# Side-chain changes in a minibinder modelled against the protease Prp

The target was the ribosomal processing cysteine protease Prp from the Terrabacteria group.

Target sequence: MIKVFIKNNSITLKGHANFADYGKDIVCASVSSIIITSVNNMMSIDEDAVKYSDDGNTLIVEIVKEDKLVYRLFDNLKELLTDLSKDYPKNIRIESEE

Starting binder sequence: MKLVEAFLKEIEKQLTPEQRERNAAAFEEAKKLFEEQEKLIASEEIFPDELKKISRKAVAIVIKLAEENGIYISFSSLLR

Co-folded model of the target and the binder:
């Protein structure tokens, strides 16, 4: 299971990233696609406005500058992950305190 | 380029020549959608609904490719 912690200016994902034996994990492929494309888009606006890190267990995407367009793209990332959790509720869960 | 090109290259690397040929049209469609997404962002007039639709289409193609071909996607291999 992938757990997604959503905050105003950061998203943290924890889960299967370090498991060699995931085989046909469509949720992992979906999450990877969403994160990579979203980070790429934010970096195309301002390479210094977003930071990301992955230590194999925890992936963090963090907004470090206030940029209107970058935050709009970050909101889009939140929506994509939320939609994914509705499609695969057994495999991905949003754990934010809204 | 950067992360999207590396991502697509990693997926392509895991395909056999036969799988690459079979999925060539899907790969080109995904590339086109990612390029359209980048153009929309660059235009300074980001329309939330359009960006979301393009993003969902591009992601759906990649998911289908991964599912049909048993592809492994790792964050750590793409962050280098």
């Amino acid at each position: 299971m992938i757990k997604v912690f959503i905050k105003n200016n950061s998203i943290t994902l924890k889960g299967h990233a370090n498991f060699a034996d995931y085989g046909k994990d469509i949720v992992c492929a979906s999450v990877s696609s969403i994160i990579i494309t979203s980070v790429n888009n934010m970096m195309s606006i301002d390479e210094d406005a977003v930071k990301y890190s992955d230590d194999g267990n925890t992936l963090i995407v963090e907004i470090v500058k206030e940029d209107k367009l970058v935050y709009r793209l970050f909101d889009n990332l939140k929506e994509l992950l939320t939609d994914l959790s509705k499609d695969y509720p057994k495999n991905i869960r949003i754990e934010s305190e809204e | 380029m950067k992360l999207v090109e590396a991502f697509l290259k990693e997926i392509e690397k895991q395909l056999t020549p036969e799988q690459r040929e079979r999925n060539a049209a899907a790969f080109e469609e995904a590339k086109k959608l990612f390029e359209e997404q980048e153009k929309l962002i660059a235009s300074e007039e980001i329309f939330p609904d359009e960006l979301k639709k393009i993003s969902r289409k591009a992601v759906a193609i990649v998911i289908k490719l991964a599912e049909e071909n048993g592809i492994y996607i790792s964050f750590s291999s793409l962050l280098r």

All structures were predicted, and every binding outcome was computed from them rather than measured.

## The binder's helices and the target's surface

Per the model, L3F with L78D probably impaired recognition of the target. The pair enlarged a side chain in binder helix 1 and put a charge in helix 4. Neither this candidate nor the starting design docked reliably, so contacts offered no explanation. The starting design remained the template, the best design so far.

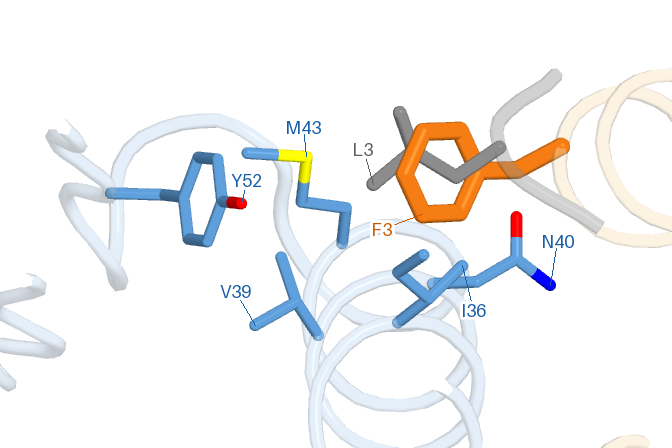
Binder change L3F near target I36, V39, N40, M43 and Y52, with the old side chain gray, the new one orange and target residues blue. These views use one predicted model apiece and draw its polar contacts as dashes; some don't hold up in repeat predictions, and the text doesn't count them.

Under I41V, P48D and R80Q, the predicted affinity moved upward, and a defined pose emerged. Binder V41, in helix 2, rested against target N41, I45 and L73. Binder D48, in helix 3, formed a salt bridge with target R72 and touched N76, while the terminal Q80 had no consistent partner. The credit could not be divided, and all three changes entered the template.

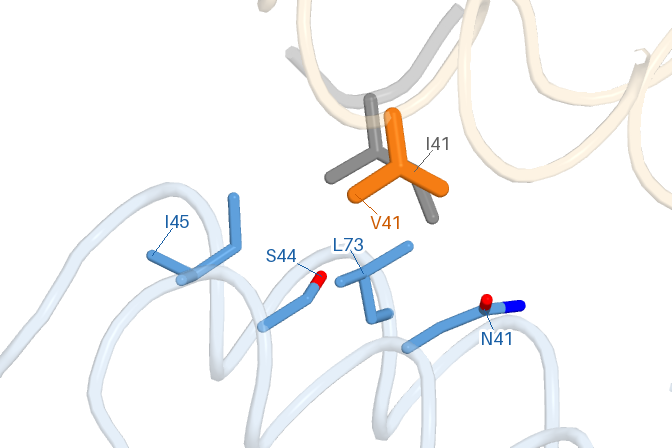
Binder change I41V beside target N41, S44, I45 and L73.

V4S greatly weakened predicted affinity and was discarded. In binder helix 1, valine had lain against target T37 and N40, with a backbone hydrogen bond to N40. With serine, the pose became uncertain. Serine retains the backbone groups, so the lost nonpolar surface was the likelier cause.

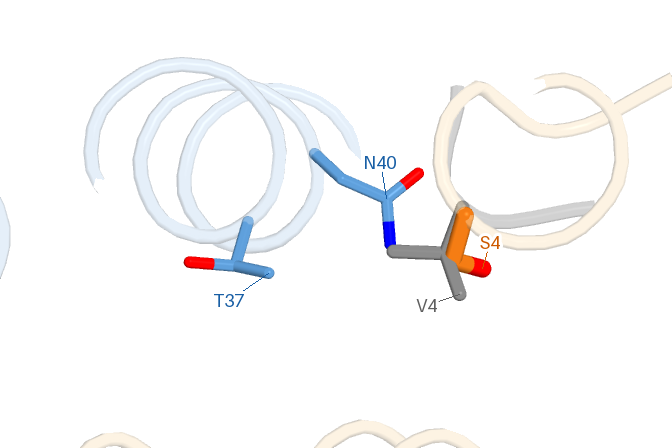
Binder change V4S beside target T37 and N40.

With E67I, the complex was expected to form far less readily, and the template stood. The glutamate in binder helix 3 had only grazed target I26, yet its replacement left no dependable pose. So marginal a contact did not explain the loss.

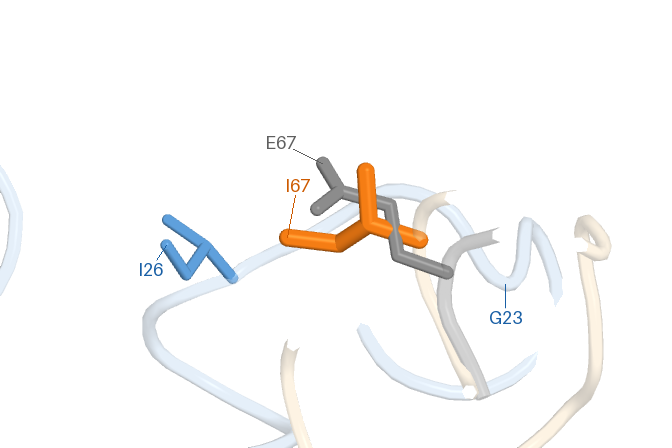
Binder change E67I near target G23 and I26.

The V41N variant was predicted to leave the binder much less able to bind, and was dropped. Valine had fitted against target N41, I45 and L73, whereas asparagine gave no reliable placement. A polar amide probably suited this largely hydrophobic patch poorly.

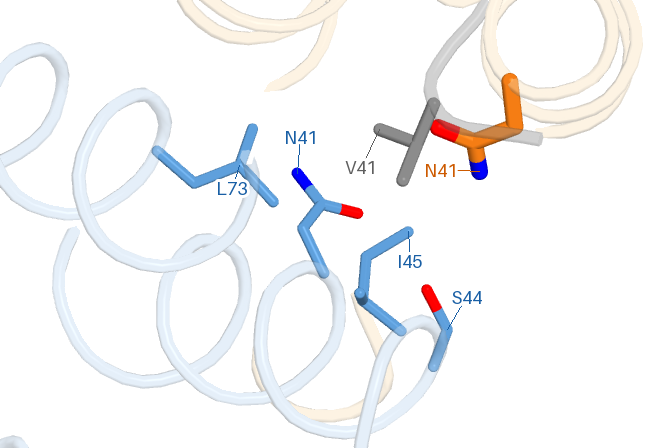
Binder change V41N, overlaid on the template's pose, with target N41, S44, I45 and L73.

The F7E and F47D variant, set against the template, was a far weaker binder in the model and was not kept. Binder F7, in helix 1, had covered target S33 and I36, while loop residue F47 had no lasting contact. The candidate lacked a trustworthy pose. A charge beside target I36 may have been costly, but neither change was tested alone.

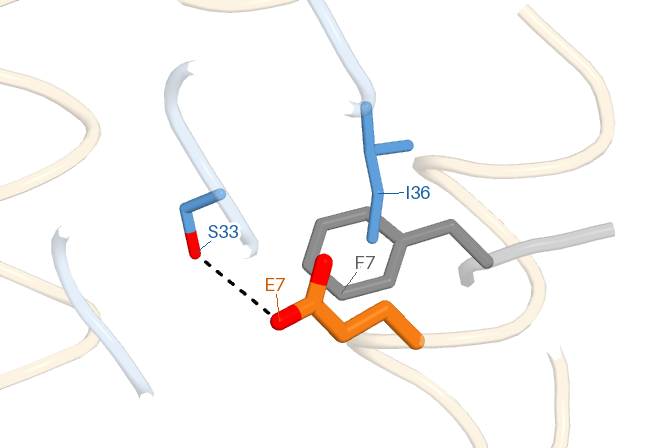
Binder change F7E beside target S33 and I36.

## Helices 3 and 4 and the adjoining turns

Per the model, I63A with F75Y probably enhanced recognition greatly, and both changes were carried forward. In binder helix 3, alanine kept isoleucine's contact with target I26 but withdrew from A29 and S30. In helix 4, tyrosine retained the packing against target I35, I36 and L59, left Y52, and met S32, forming a backbone hydrogen bond there. Binder V59 also reached target S30, while binder S76 lost a backbone hydrogen bond to target D54. The helices may have seated better, though neither change could be credited individually.

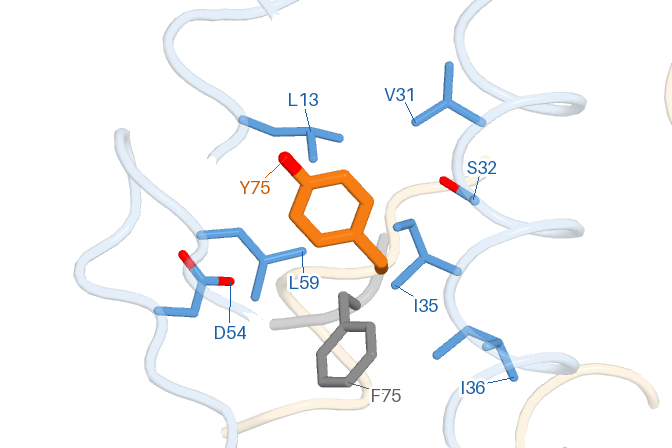
Binder change F75Y among target L13, V31, S32, I35, I36, D54 and L59.

Under L79F, the predicted affinity hardly moved, so leucine stayed. This helix 4 residue had contacted target I36, Y52 and L59, and phenylalanine added I35. The hydrophobic site apparently accepted the ring without rewarding it.

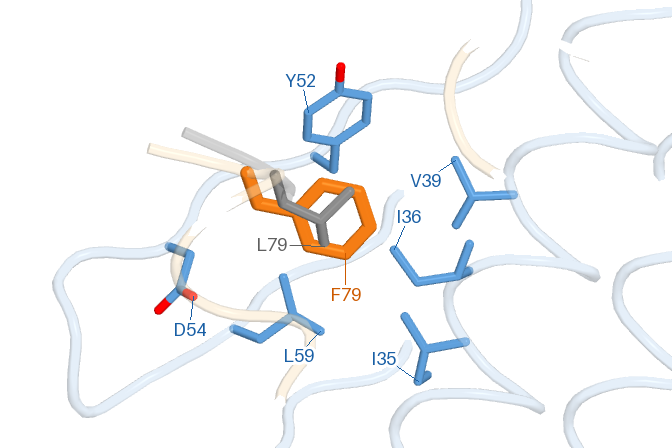
Binder change L79F among target I35, I36, V39, Y52, D54 and L59.

F47M with E67F weakened predicted affinity, and the template was retained. Binder F47, by then resting on target L73, became a methionine that merely brushed R72. Binder F67 kept the contact with target I26 and added K24. Either the lost loop packing or a partly exposed ring at position 67 could have been responsible.

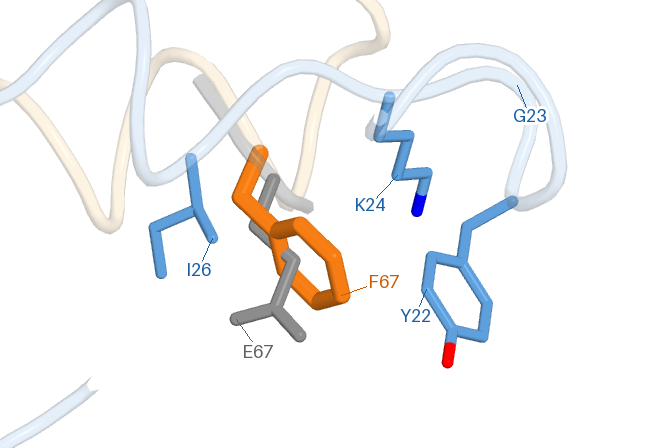
Binder change E67F near target Y22, G23, K24 and I26.

With A42K, the complex was expected to form about as readily as before. Alanine in binder helix 2 had no persistent partner, whereas lysine reached target S44. This probably peripheral contact brought no clear benefit, and the change was not adopted.

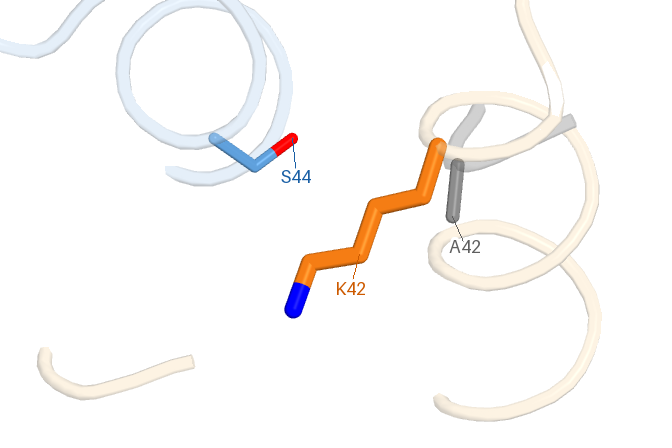
Binder change A42K near target S44.

The E67K variant was predicted to leave the binder about as able to bind, and glutamate was kept. Lysine gave up the template's contact with target I26, suggesting that neither this contact nor the sign of the charge mattered much. Alongside the isoleucine and phenylalanine candidates, this hinted at a preference for a polar side chain.

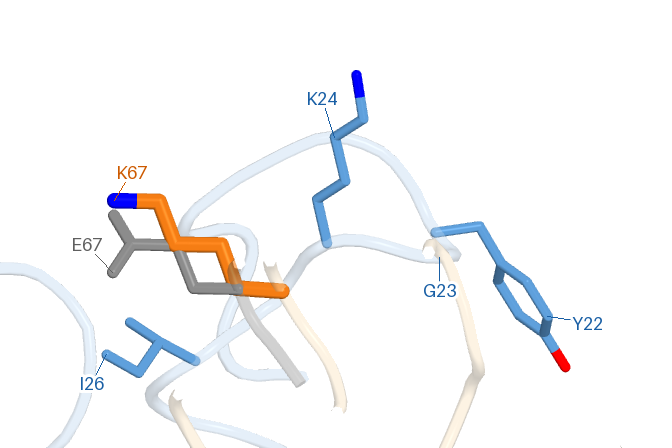
Binder change E67K near target Y22, G23, K24 and I26.

The F7N, A66Q and Y75D variant, compared with the template, was a much weaker binder in the model and was set aside. Binder N7 lost the ring's contacts with target S32, S33 and I36. Binder D75 kept the backbone hydrogen bond to target S32 but none of tyrosine's packing. Position 66 of helix 3 remained marginal, skimming target I26 and A29 instead of D25 and A29. The pose shifted, plausibly because both aromatic side chains were gone.

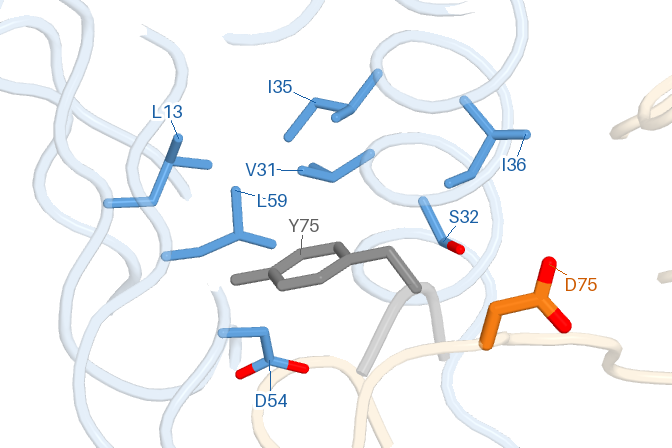
Binder change Y75D among target L13, V31, S32, I35, I36, D54 and L59.

Per the model, E44D probably left recognition intact, and the template was unchanged. The glutamate in this binder loop had touched target L69, but the shorter aspartate made no regular contact. That interaction appeared dispensable.

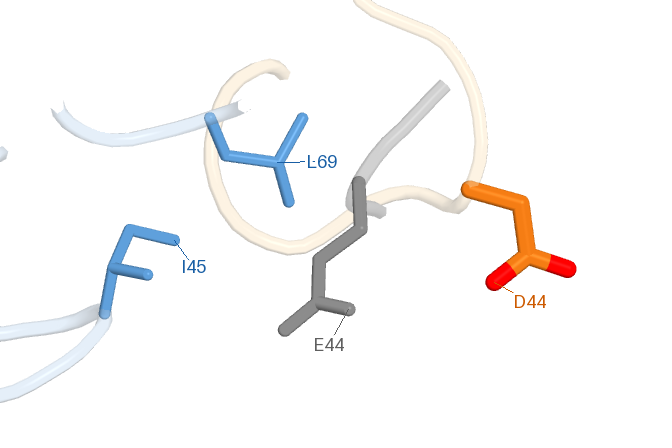
Binder change E44D near target I45 and L69.

## The face along the target's central helix

Under V59A, the predicted affinity rose, and the candidate became the template. In binder helix 3, valine had contacted target S30, S33 and I34, and alanine kept S30 and I34. Elsewhere, binder D48 and K52 replaced L51 against target N76, and binder I46 reached target L69. Removing the branched side chain may have let the helix settle more comfortably.

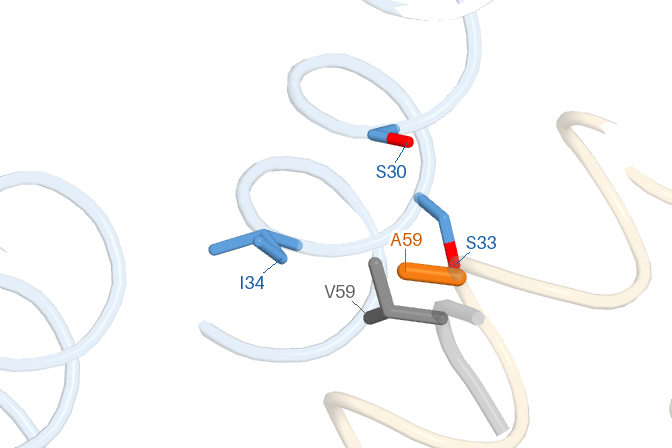
Binder change V59A beside target S30, S33 and I34.

Q37M improved predicted affinity and was carried forward. Glutamine in binder helix 2 had hydrogen-bonded to target N41, whereas methionine lay against target T37. Neighbouring binder E38 gained a hydrogen bond to target N40, and binder A59 lost touch with target I34. The gain may have come from nonpolar packing on the threonine, the new hydrogen bond, or both.

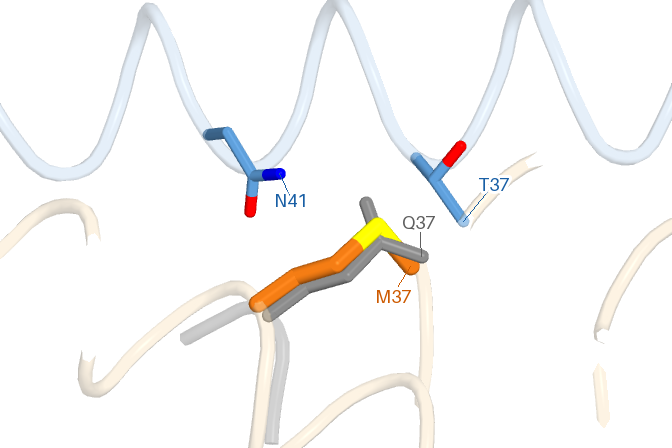
Binder change Q37M beside target T37 and N41.

With E38M, the complex was expected to form less readily, so glutamate remained. Its hydrogen bond to target N40 gave way to glancing contacts with N40 and N41. Methionine probably made a poor substitute for a carboxylate as a partner for the asparagine amide.

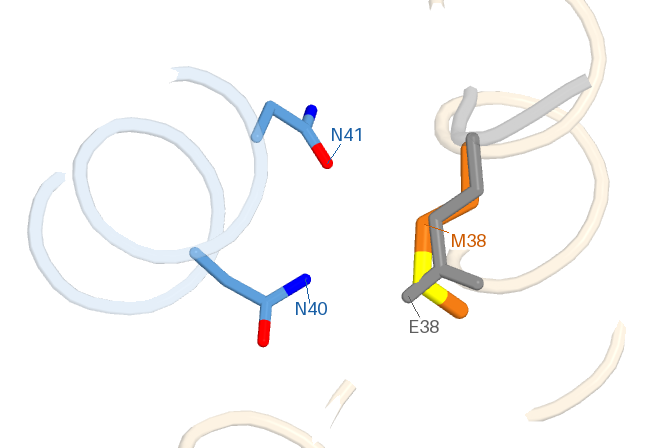
Binder change E38M beside target N40 and N41.

## The assembled interface

The best design carried Q37M, I41V, P48D, V59A, I63A, F75Y and R80Q. It had a confidently modelled interface and was predicted to bind far better than the starting design.

Final binder sequence: MKLVEAFLKEIEKQLTPEQRERNAAAFEEAKKLFEEMEKLVASEEIFDDELKKISRKAAAIVAKLAEENGIYISYSSLLQ

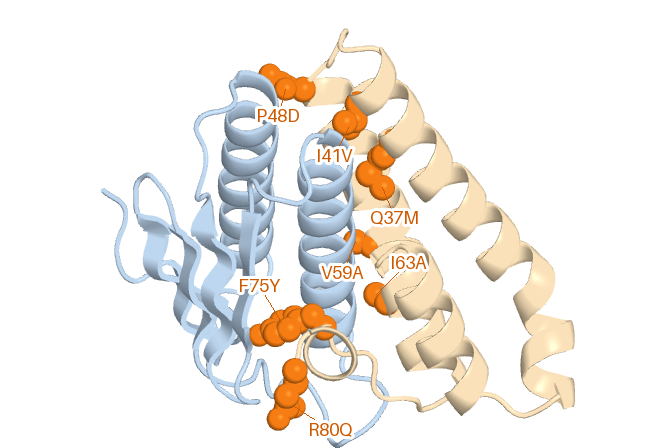
The whole final complex, with the target pale blue, the binder pale orange and side chains differing from the start as orange spheres.

The predictions favored nonpolar coverage of the target helix running from I26 to I45. Binder V4 and M37 met target T37, and binder V41 filled the patch at target I45 and L73. Binder F7 and Y75 set aromatic rings against target S32 and I36, with Y75 extending to L13, V31, I35 and L59. Leucine or phenylalanine served at binder position 79. Small side chains were favored facing target S30 and I26, with alanine supported directly at binder position 59 and only jointly with F75Y at 63.

Polar partners completed the modelled interface. Binder E38 hydrogen-bonded to target N40, and binder D48, K52 and R56 formed salt bridges with target R72, E79 and D83, respectively, although none of these bridges was tested alone.

The predictions argued against polar replacements at binder positions 4 and 41, methionine at 38 and isoleucine at 67. Candidates that combined other changes with polar replacements for binder F7 or Y75 also fared badly. Merely adding contacts, as at binder positions 42 and 79, brought no clear predicted gain.